# Reshaping a minibinder against a Flavobacterium NlpE domain protein

The target is an NlpE N-terminal domain-containing protein from Flavobacterium.

Target sequence: MKTLVALMAVACLASQEVKLEGKYRIEFEKKYQQQTYQITFQGDVYTKRWPDAVTSKGKIKYEKYTAILRKDMEEDPVEIDLRDVGKDTIHFSTRSKRDQSKVVNRGLLIRVK

Starting binder: DEVRTFSYYVGEEPIVSDGVVFYVDEDGRARIYIDVDGEVYPRSVPLEELLEGGDYVNFEFELENGDEFRVYMWAFEDEDDDPYVSFRVVERR

Predicted structure:
Amino acid sequence: MKTLVALMAVACLASQEVKLEGKYRIEFEKKYQQQTYQITFQGDVYTKRWPDAVTSKGKIKYEKYTAILRKDMEEDPVEIDLRDVGKDTIHFSTRSKRDQSKVVNRGLLIRVK
Amino acid sequence: DEVRTFSYYVGEEPIVSDGVVFYVDEDGRARIYIDVDGEVYPRSVPLEELLEGGDYVNFEFELENGDEFRVYMWAFEDEDDDPYVSFRVVERR
Repeated sequence: MKTLVALMAVACLASQEVKLEGKYRIEFEKKYQQQTYQITFQGDVYTKRWPDAVTSKGKIKYEKYTAILRKDMEEDPVEIDLRDVGKDTIHFSTRSKRDQSKVVNRGLLIRVK
Repeated sequence: DEVRTFSYYVGEEPIVSDGVVFYVDEDGRARIYIDVDGEVYPRSVPLEELLEGGDYVNFEFELENGDEFRVYMWAFEDEDDDPYVSFRVVERR
């Protein structure tokens, strides 16, 4: 009885949401790229870590097919394609904070280990 | 440490936010002014140097109280080939 209830609860959770988890490095598509960083997803929090070891944290905003990373209103939002979760590479685009019809850059999150 | 990230399309109105002023002037220089407790720290670099370098420019500042802060600045063309400047302001306590 307990085992059946536990299995049903786990199945329900597994079927409802796609979540970002783990550590990735950033690779931009275009030449003359921005300073790259690593990013770790844990729960609803992301942590960016730059080569100088400085970190920045924010909350992940989940939509149906997209996760949005934006620490504050001064930052261009990073939109991550949740349909790529589970793959070795996950596509992202950065939108302009002032005109979200403009794409600032595109790239890949590449799984680290 | 506190990190703030900014972005600017060349030709936009200047950034003015919590002691940071940034713009690219008519001569094509990227200019940044950082105000910490009333003390203003100016730096500049030609936009073409940012675009051609393929890497960032680093400005380091030591405050009167011994604290430090840094600005990492780079530029590129966006997906529509519009020139774009990004920078991080990092404050060490």

All structures and outcomes here come from a predictive model, and real binding may differ.

## 1. E13A+R88W

What does E13A+R88W do to the starting design, our initial template? Computed binding goes down, and the variant has no reliable placement on the target. The binder's E13 only grazes target R98, but its R88, on strand 8, hydrogen-bonds to target Q35, rests against W50 and forms a salt bridge with D52. Tryptophan cannot supply that positive charge, so R88W is the likelier cause.

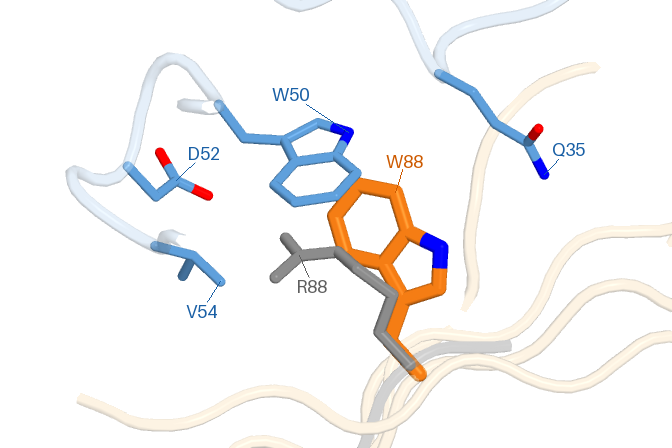
R88W, with the old side chain in gray, the new one in orange, and target Q35, W50, D52 and V54 in blue. Here and below, any dashes link polar atoms that lie close in one sampled model; the description keeps to bonds found in a majority of the models.

## 2. G54V+D80Q

How do the loop substitutions G54V+D80Q fare? Computed binding stays about level, and the template is kept. Neutral glutamine gives up a salt bridge to target K102, while binder position 54 loses a faint touch on target Y32. The template also pairs D78 and D82 with that lysine, which may make D80 dispensable.

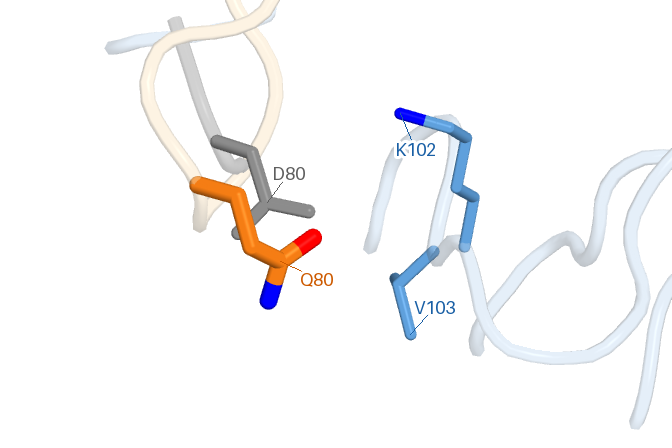
D80Q beside target K102 and V103.

## 3. V16T+Y84A

What follows from V16T+Y84A? This variant is predicted to bind better and becomes the template. On binder strand 8, alanine gives up tyrosine's hydrogen bond to target D76 and its packing against V104. Binder position 16 has no consistent contact either way. Strand 1, meanwhile, gains contacts with target S56, D72 and E74. Removing the ring may let that strand settle differently, though neither substitution is tested alone.

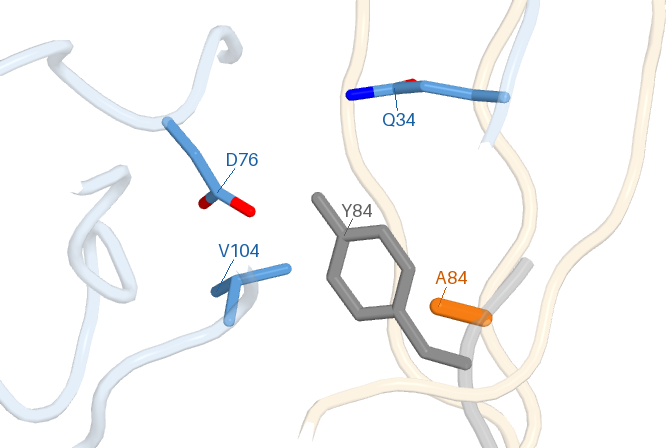
Y84A with target Q34, D76 and V104.

## 4. R4L+D78K

Where does R4L+D78K take the new template? Computed binding drops sharply, and no dependable complex emerges. The binder's R4 only brushes target D72, whereas D78, on strand 7, forms a salt bridge with target K102 and also contacts K30 and V104. A lysine here would face positive charges, so repulsion is a plausible explanation.

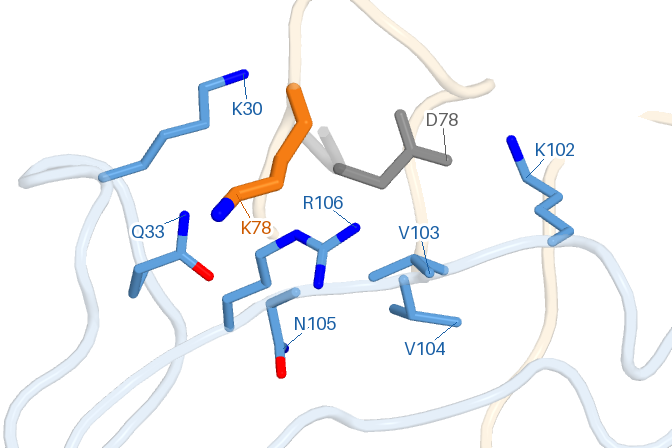
D78K laid onto the template's pose, near target K30, K102, V104 and R106.

## 5. E13D+E60R

Does E13D+E60R change the prediction? The variant is predicted to bind worse. The shorter acid at binder loop position 13 loses a glancing contact with target R98, and position 60, on strand 6, has no regular partner before or after. Strand 1 trades contacts with target S56, D72 and E75 for others at D76 and S96. The substituted residues' own contacts do not explain the decline.

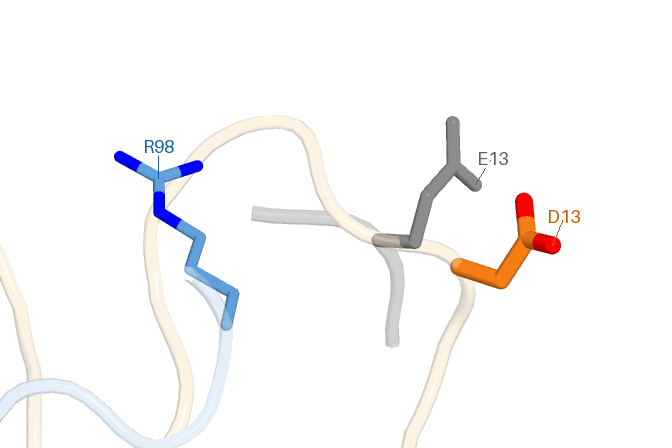
E13D near target R98.

## 6. F6H+F76H

What happens when two phenylalanines become histidines in F6H+F76H? Computed binding falls a long way, leaving the binder's position uncertain. In the template, F6 on strand 1 lies against target E74, and F76 on strand 7 against target Q33, Q34 and V104. Smaller, more polar rings probably pack less well, although the two effects cannot be separated.

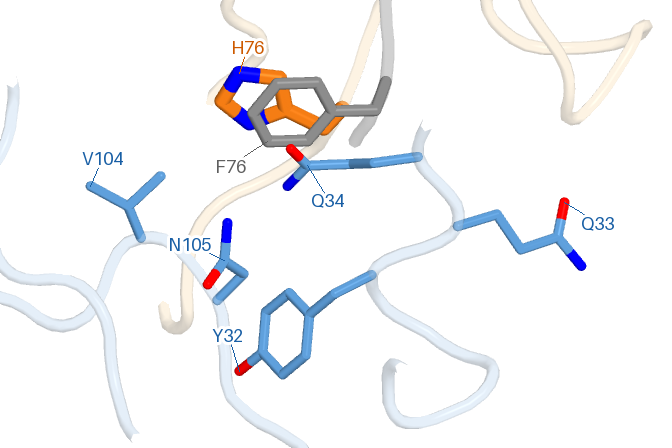
F76H among target Y32, Q33, Q34 and V104.

## 7. I15M

How does I15M do on its own? Computed binding goes down. On binder strand 2, isoleucine sits against target E74, while methionine only skims target K97 and R98. The binder also loses packing from S7 to target E75 and D76, and from Y72 to target D52. A branched side chain may hold this edge more firmly than flexible methionine.

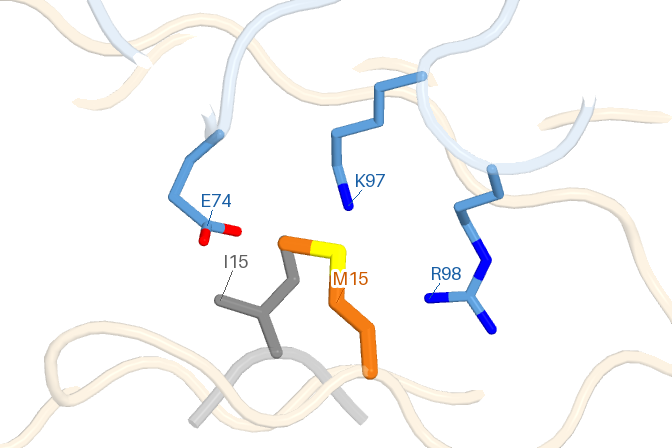
I15M with target E74, K97 and R98.

## 8. S7H+R88N

What should we expect from S7H+R88N? It is predicted to bind far worse, with no trustworthy pose. The binder's S7, on strand 1, fits against target E74, E75 and D76, making hydrogen bonds with that loop's backbone. Histidine may crowd this close approach. At binder position 88, asparagine lacks both the reach and the charge to form arginine's salt bridge with target D52. Either change could be responsible.

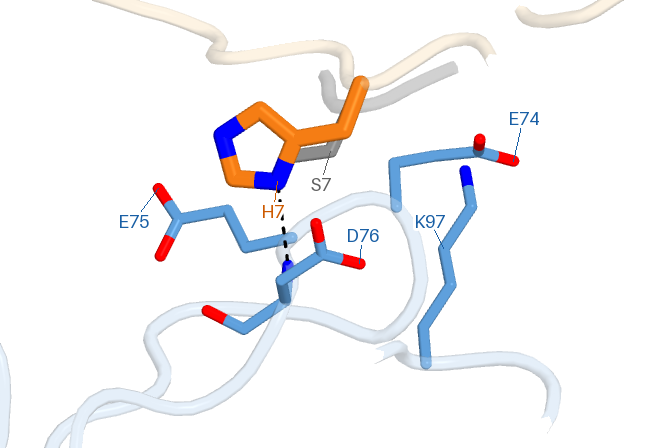
S7H beside target E74, E75, D76 and K97.

## 9. F61Y+F76Y

What do two added hydroxyls do in F61Y+F76Y? They send computed binding down. Binder position 61, on strand 6, makes no lasting target contact. The ring at 76 keeps target Q33 and V104 but exchanges Q34 for Y32, and binder R88 loses its salt bridge to target D52. A hydroxyl at 76 may nudge the interface, though an indirect effect from 61 is also possible.

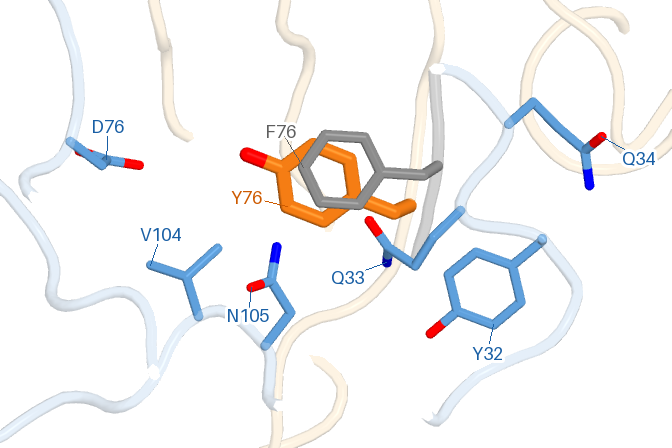
F76Y with target Y32, Q33, Q34 and V104.

## 10. I15R+W74V

How does I15R+W74V compare with the template? Computed binding is essentially unchanged, so neither substitution is kept. The new arginine forms a salt bridge with target E74 but also approaches the positive K97 and R98. On binder strand 7, valine meets target Y32, whereas tryptophan lay against Q34 and Q35. The whole pose shifts, and gains and losses may cancel.

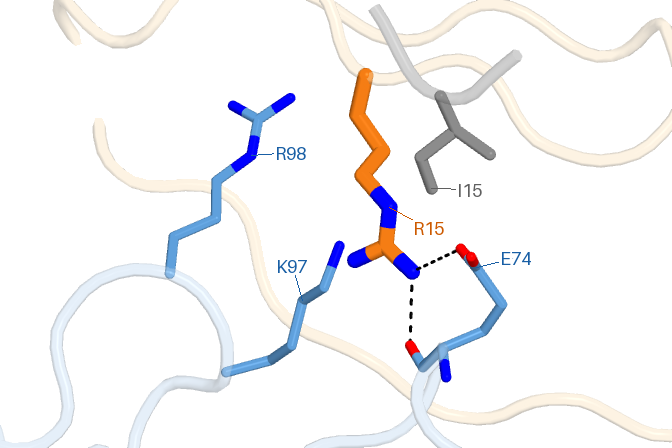
I15R near target E74, K97 and R98.

## 11. T5L

What comes of T5L, on binder strand 1? Computed binding goes down steeply. Leucine still touches target E75, but the backbone hydrogen bond to target D72 disappears, as does the one joining the backbones of binder S7 and target E74. Threonine is compact and favors strands, so the larger leucine probably disturbs how this strand meets the target's loop.

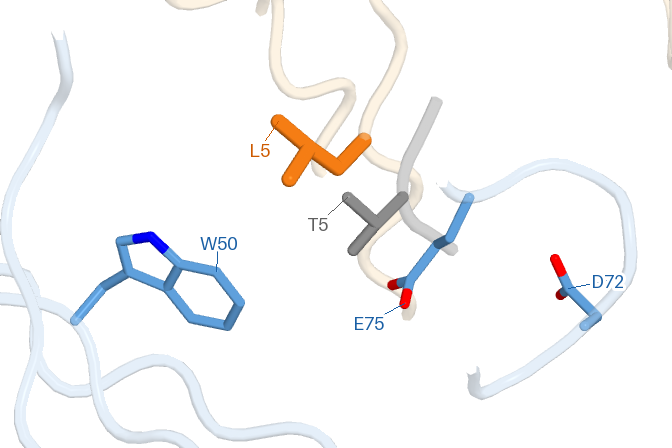
T5L with target W50, D72 and E75.

## 12. S7G+E79D

What if two side chains shrink, as in S7G+E79D? The variant is predicted to bind much worse and cannot be placed reliably. Glycine removes the binder's hydroxyl near target D76 and may loosen strand 1. The binder's loop residue E79 lies along target V103 and N105 and hydrogen-bonds to the backbones of V104 and R106. Aspartate keeps the charge but may lack the reach, so both substitutions are suspects.

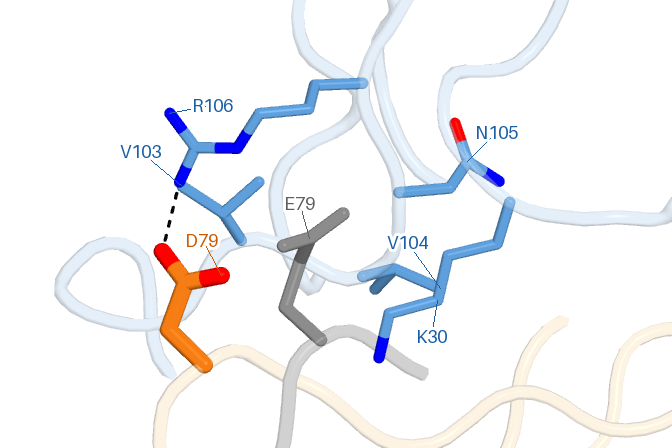
E79D alongside target V103, V104, N105 and R106.

## 13. S17N+R88K

How does S17N+R88K turn out? Computed binding plunges, and the model finds no convincing arrangement. Binder S17, on strand 2, hydrogen-bonds to target E74, a fit that asparagine could alter. Lysine at 88 stays positive but lacks arginine's flat, multiply hydrogen-bonding tip, which suits target Q35, W50 and D52. Charge alone may be insufficient there, although this pair cannot prove it.

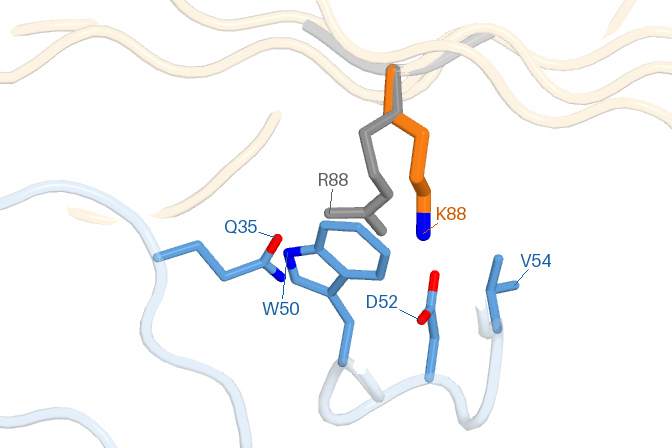
R88K laid onto the template's pose, with target Q35, W50, D52 and V54.

## 14. E12L+D55T

What is the effect of removing two loop acids with E12L+D55T? Computed binding goes up, making this the template. Leucine gives up a salt bridge with target R98 and now only brushes it, while threonine gains a light touch on target Q33. These contacts hardly explain the gain. It may instead come from strand 1, where binder T5 swaps its backbone hydrogen bond to target D72 for bonds to E75 and D76.

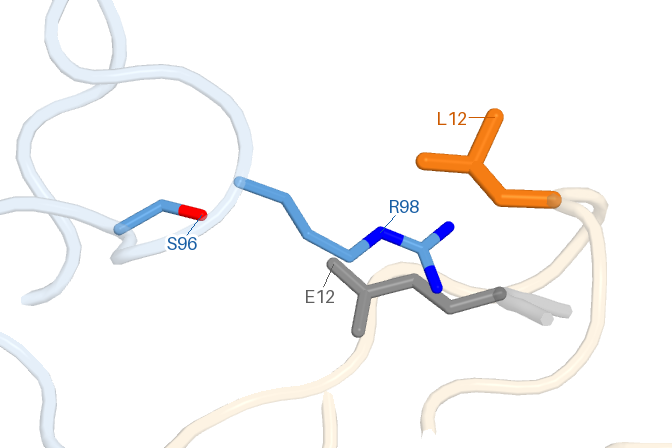
E12L near target S96 and R98.

## 15. S17Y

How does the prediction respond to S17Y? The variant is predicted to bind better and is carried forward as the template. On binder strand 2, serine's hydrogen bond to target E74 gives way to tyrosine packing against the same residue. The broad ring may cover the glutamate's carbon chain more fully. Strand 1 adjusts too: binder R4 gains contacts with target K71 and D72, while V3 lets go of target V54 and K71.

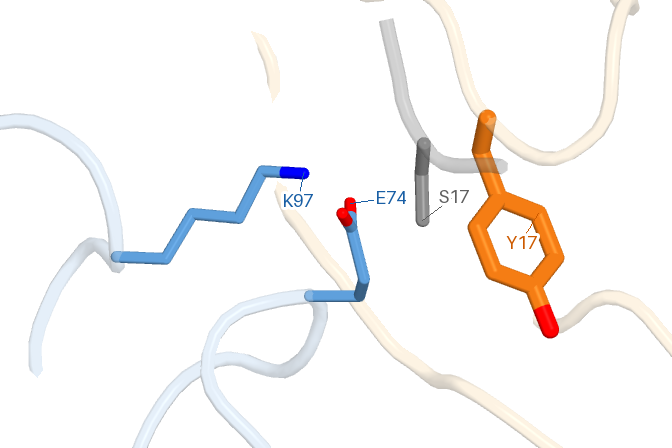
S17Y with target E74 and K97.

## 16. R4Y+F6Q

What does R4Y+F6Q bring to strand 1? Computed binding goes far down. Tyrosine forfeits arginine's salt bridge with target D72 and its packing against K71, and scarcely reaches E75. Glutamine hydrogen-bonds to the backbone of target E74 but loses phenylalanine's contact with K97. The new polar contact apparently cannot offset the combined losses.

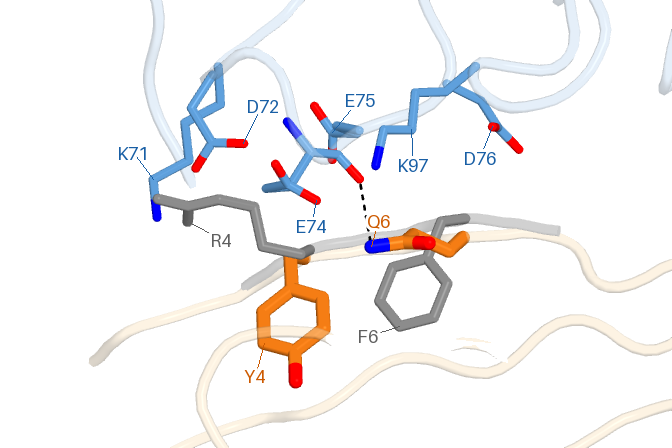
R4Y+F6Q among target K71, D72, E74, E75 and K97.

## 17. E2D+I15T

Which way, if any, does E2D+I15T move the design? It is predicted to bind far worse. Aspartate at binder position 2 preserves the salt bridge to target K71. Threonine, however, loses most of isoleucine's packing against target K97 and R98, and neighboring binder P14 loses its backbone hydrogen bond to that arginine. This points toward I15T, without isolating it.

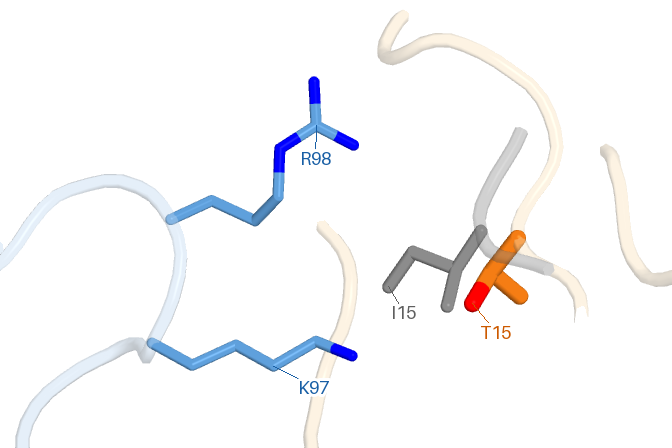
I15T beside target K97 and R98.

## 18. Y17R+Y56F

How does Y17R+Y56F perform? Computed binding falls heavily. Arginine forms a salt bridge with target E74 but sits close to the positive K97, while the ring at binder loop position 56 still rests on target Q35. The pose shifts, and strand 1 loses contacts from E2 to target K71 and from V3 to target W50 and S56. Repulsion and rearrangement may outweigh the new charge pair.

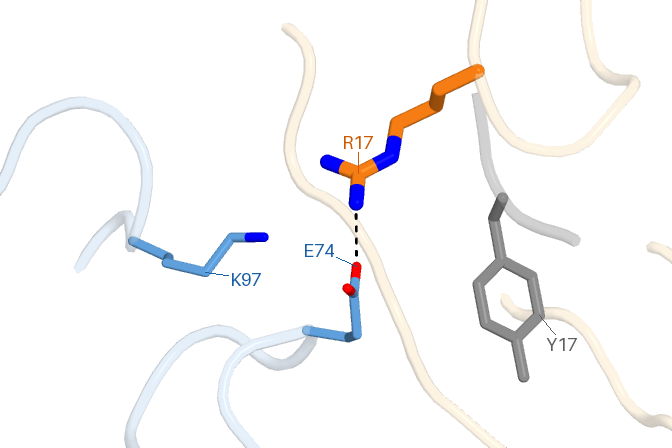
Y17R with target E74 and K97, the old binder laid onto the new pose.

## 19. Y17S+F76P

What results from Y17S+F76P? The variant is predicted to bind much worse, with no well-defined complex. Y17S undoes the favorable substitution beside target E74. F76P removes the ring lying against target Y32 and V104, and proline, which has no backbone NH, may also distort binder strand 7. The template stays as it is.

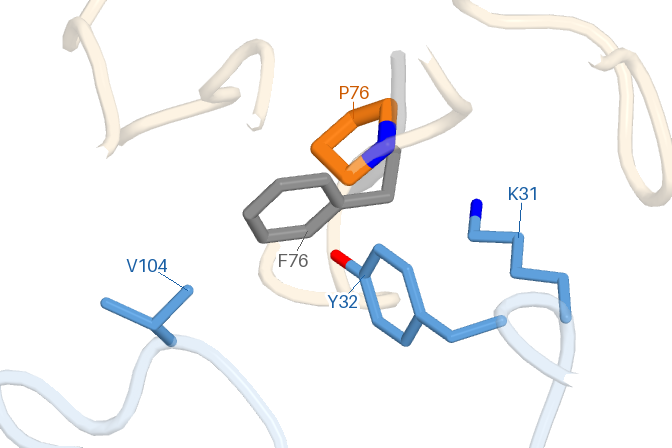
F76P near target K31, Y32 and V104.

## What this target wants from a binder

The best design is variant 15, which carries E12L+V16T+S17Y+D55T+Y84A and is predicted to bind far better than the start, with a confidently modelled interface.

Final binder: DEVRTFSYYVGLEPITYDGVVFYVDEDGRARIYIDVDGEVYPRSVPLEELLEGGTYVNFEFELENGDEFRVYMWAFEDEDDDPAVSFRVVERR

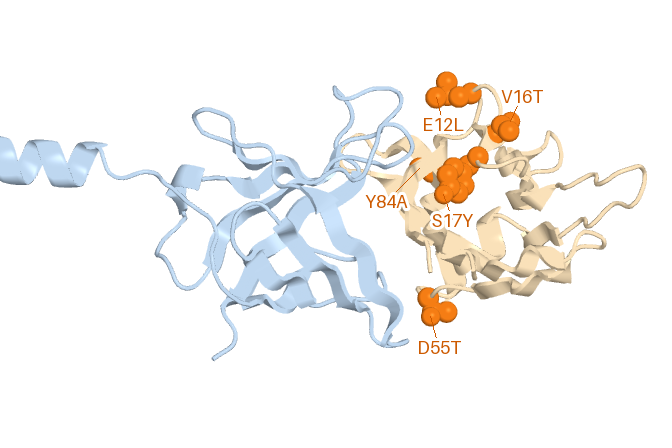
The final complex, with the target pale blue, the binder pale orange and side chains that differ from the start as orange spheres.

The predictions favor a binder strand that runs close along the target's acidic loop, with compact T5 and S7 allowing backbone hydrogen bonds to target E75 and D76. Nearby, binder E2 and R4 pair with target K71 and D72, and V3 rests on target W50. Where target E74, K97 and R98 mix their charges, packing from binder F6, I15 and Y17 is favored. Arginine at 15 or 17 adds a salt bridge, but neither variant containing it improves computed binding.

Elsewhere, the predictions favor keeping binder R88 against target Q35, W50 and D52, and F76 against target Y32 and V104. Acidic D78 and E79 on the binder suit target K102 and R106, while D80 appears less necessary. These preferences are inferred from paired substitutions, and only positions 5, 15 and 17 are tested alone.

The predictions argue against leucine at binder position 5, methionine at 15 and, less directly, histidine or glycine at 7, a polar ring or proline at 76, a positive charge at 78 and the loss of arginine at 88.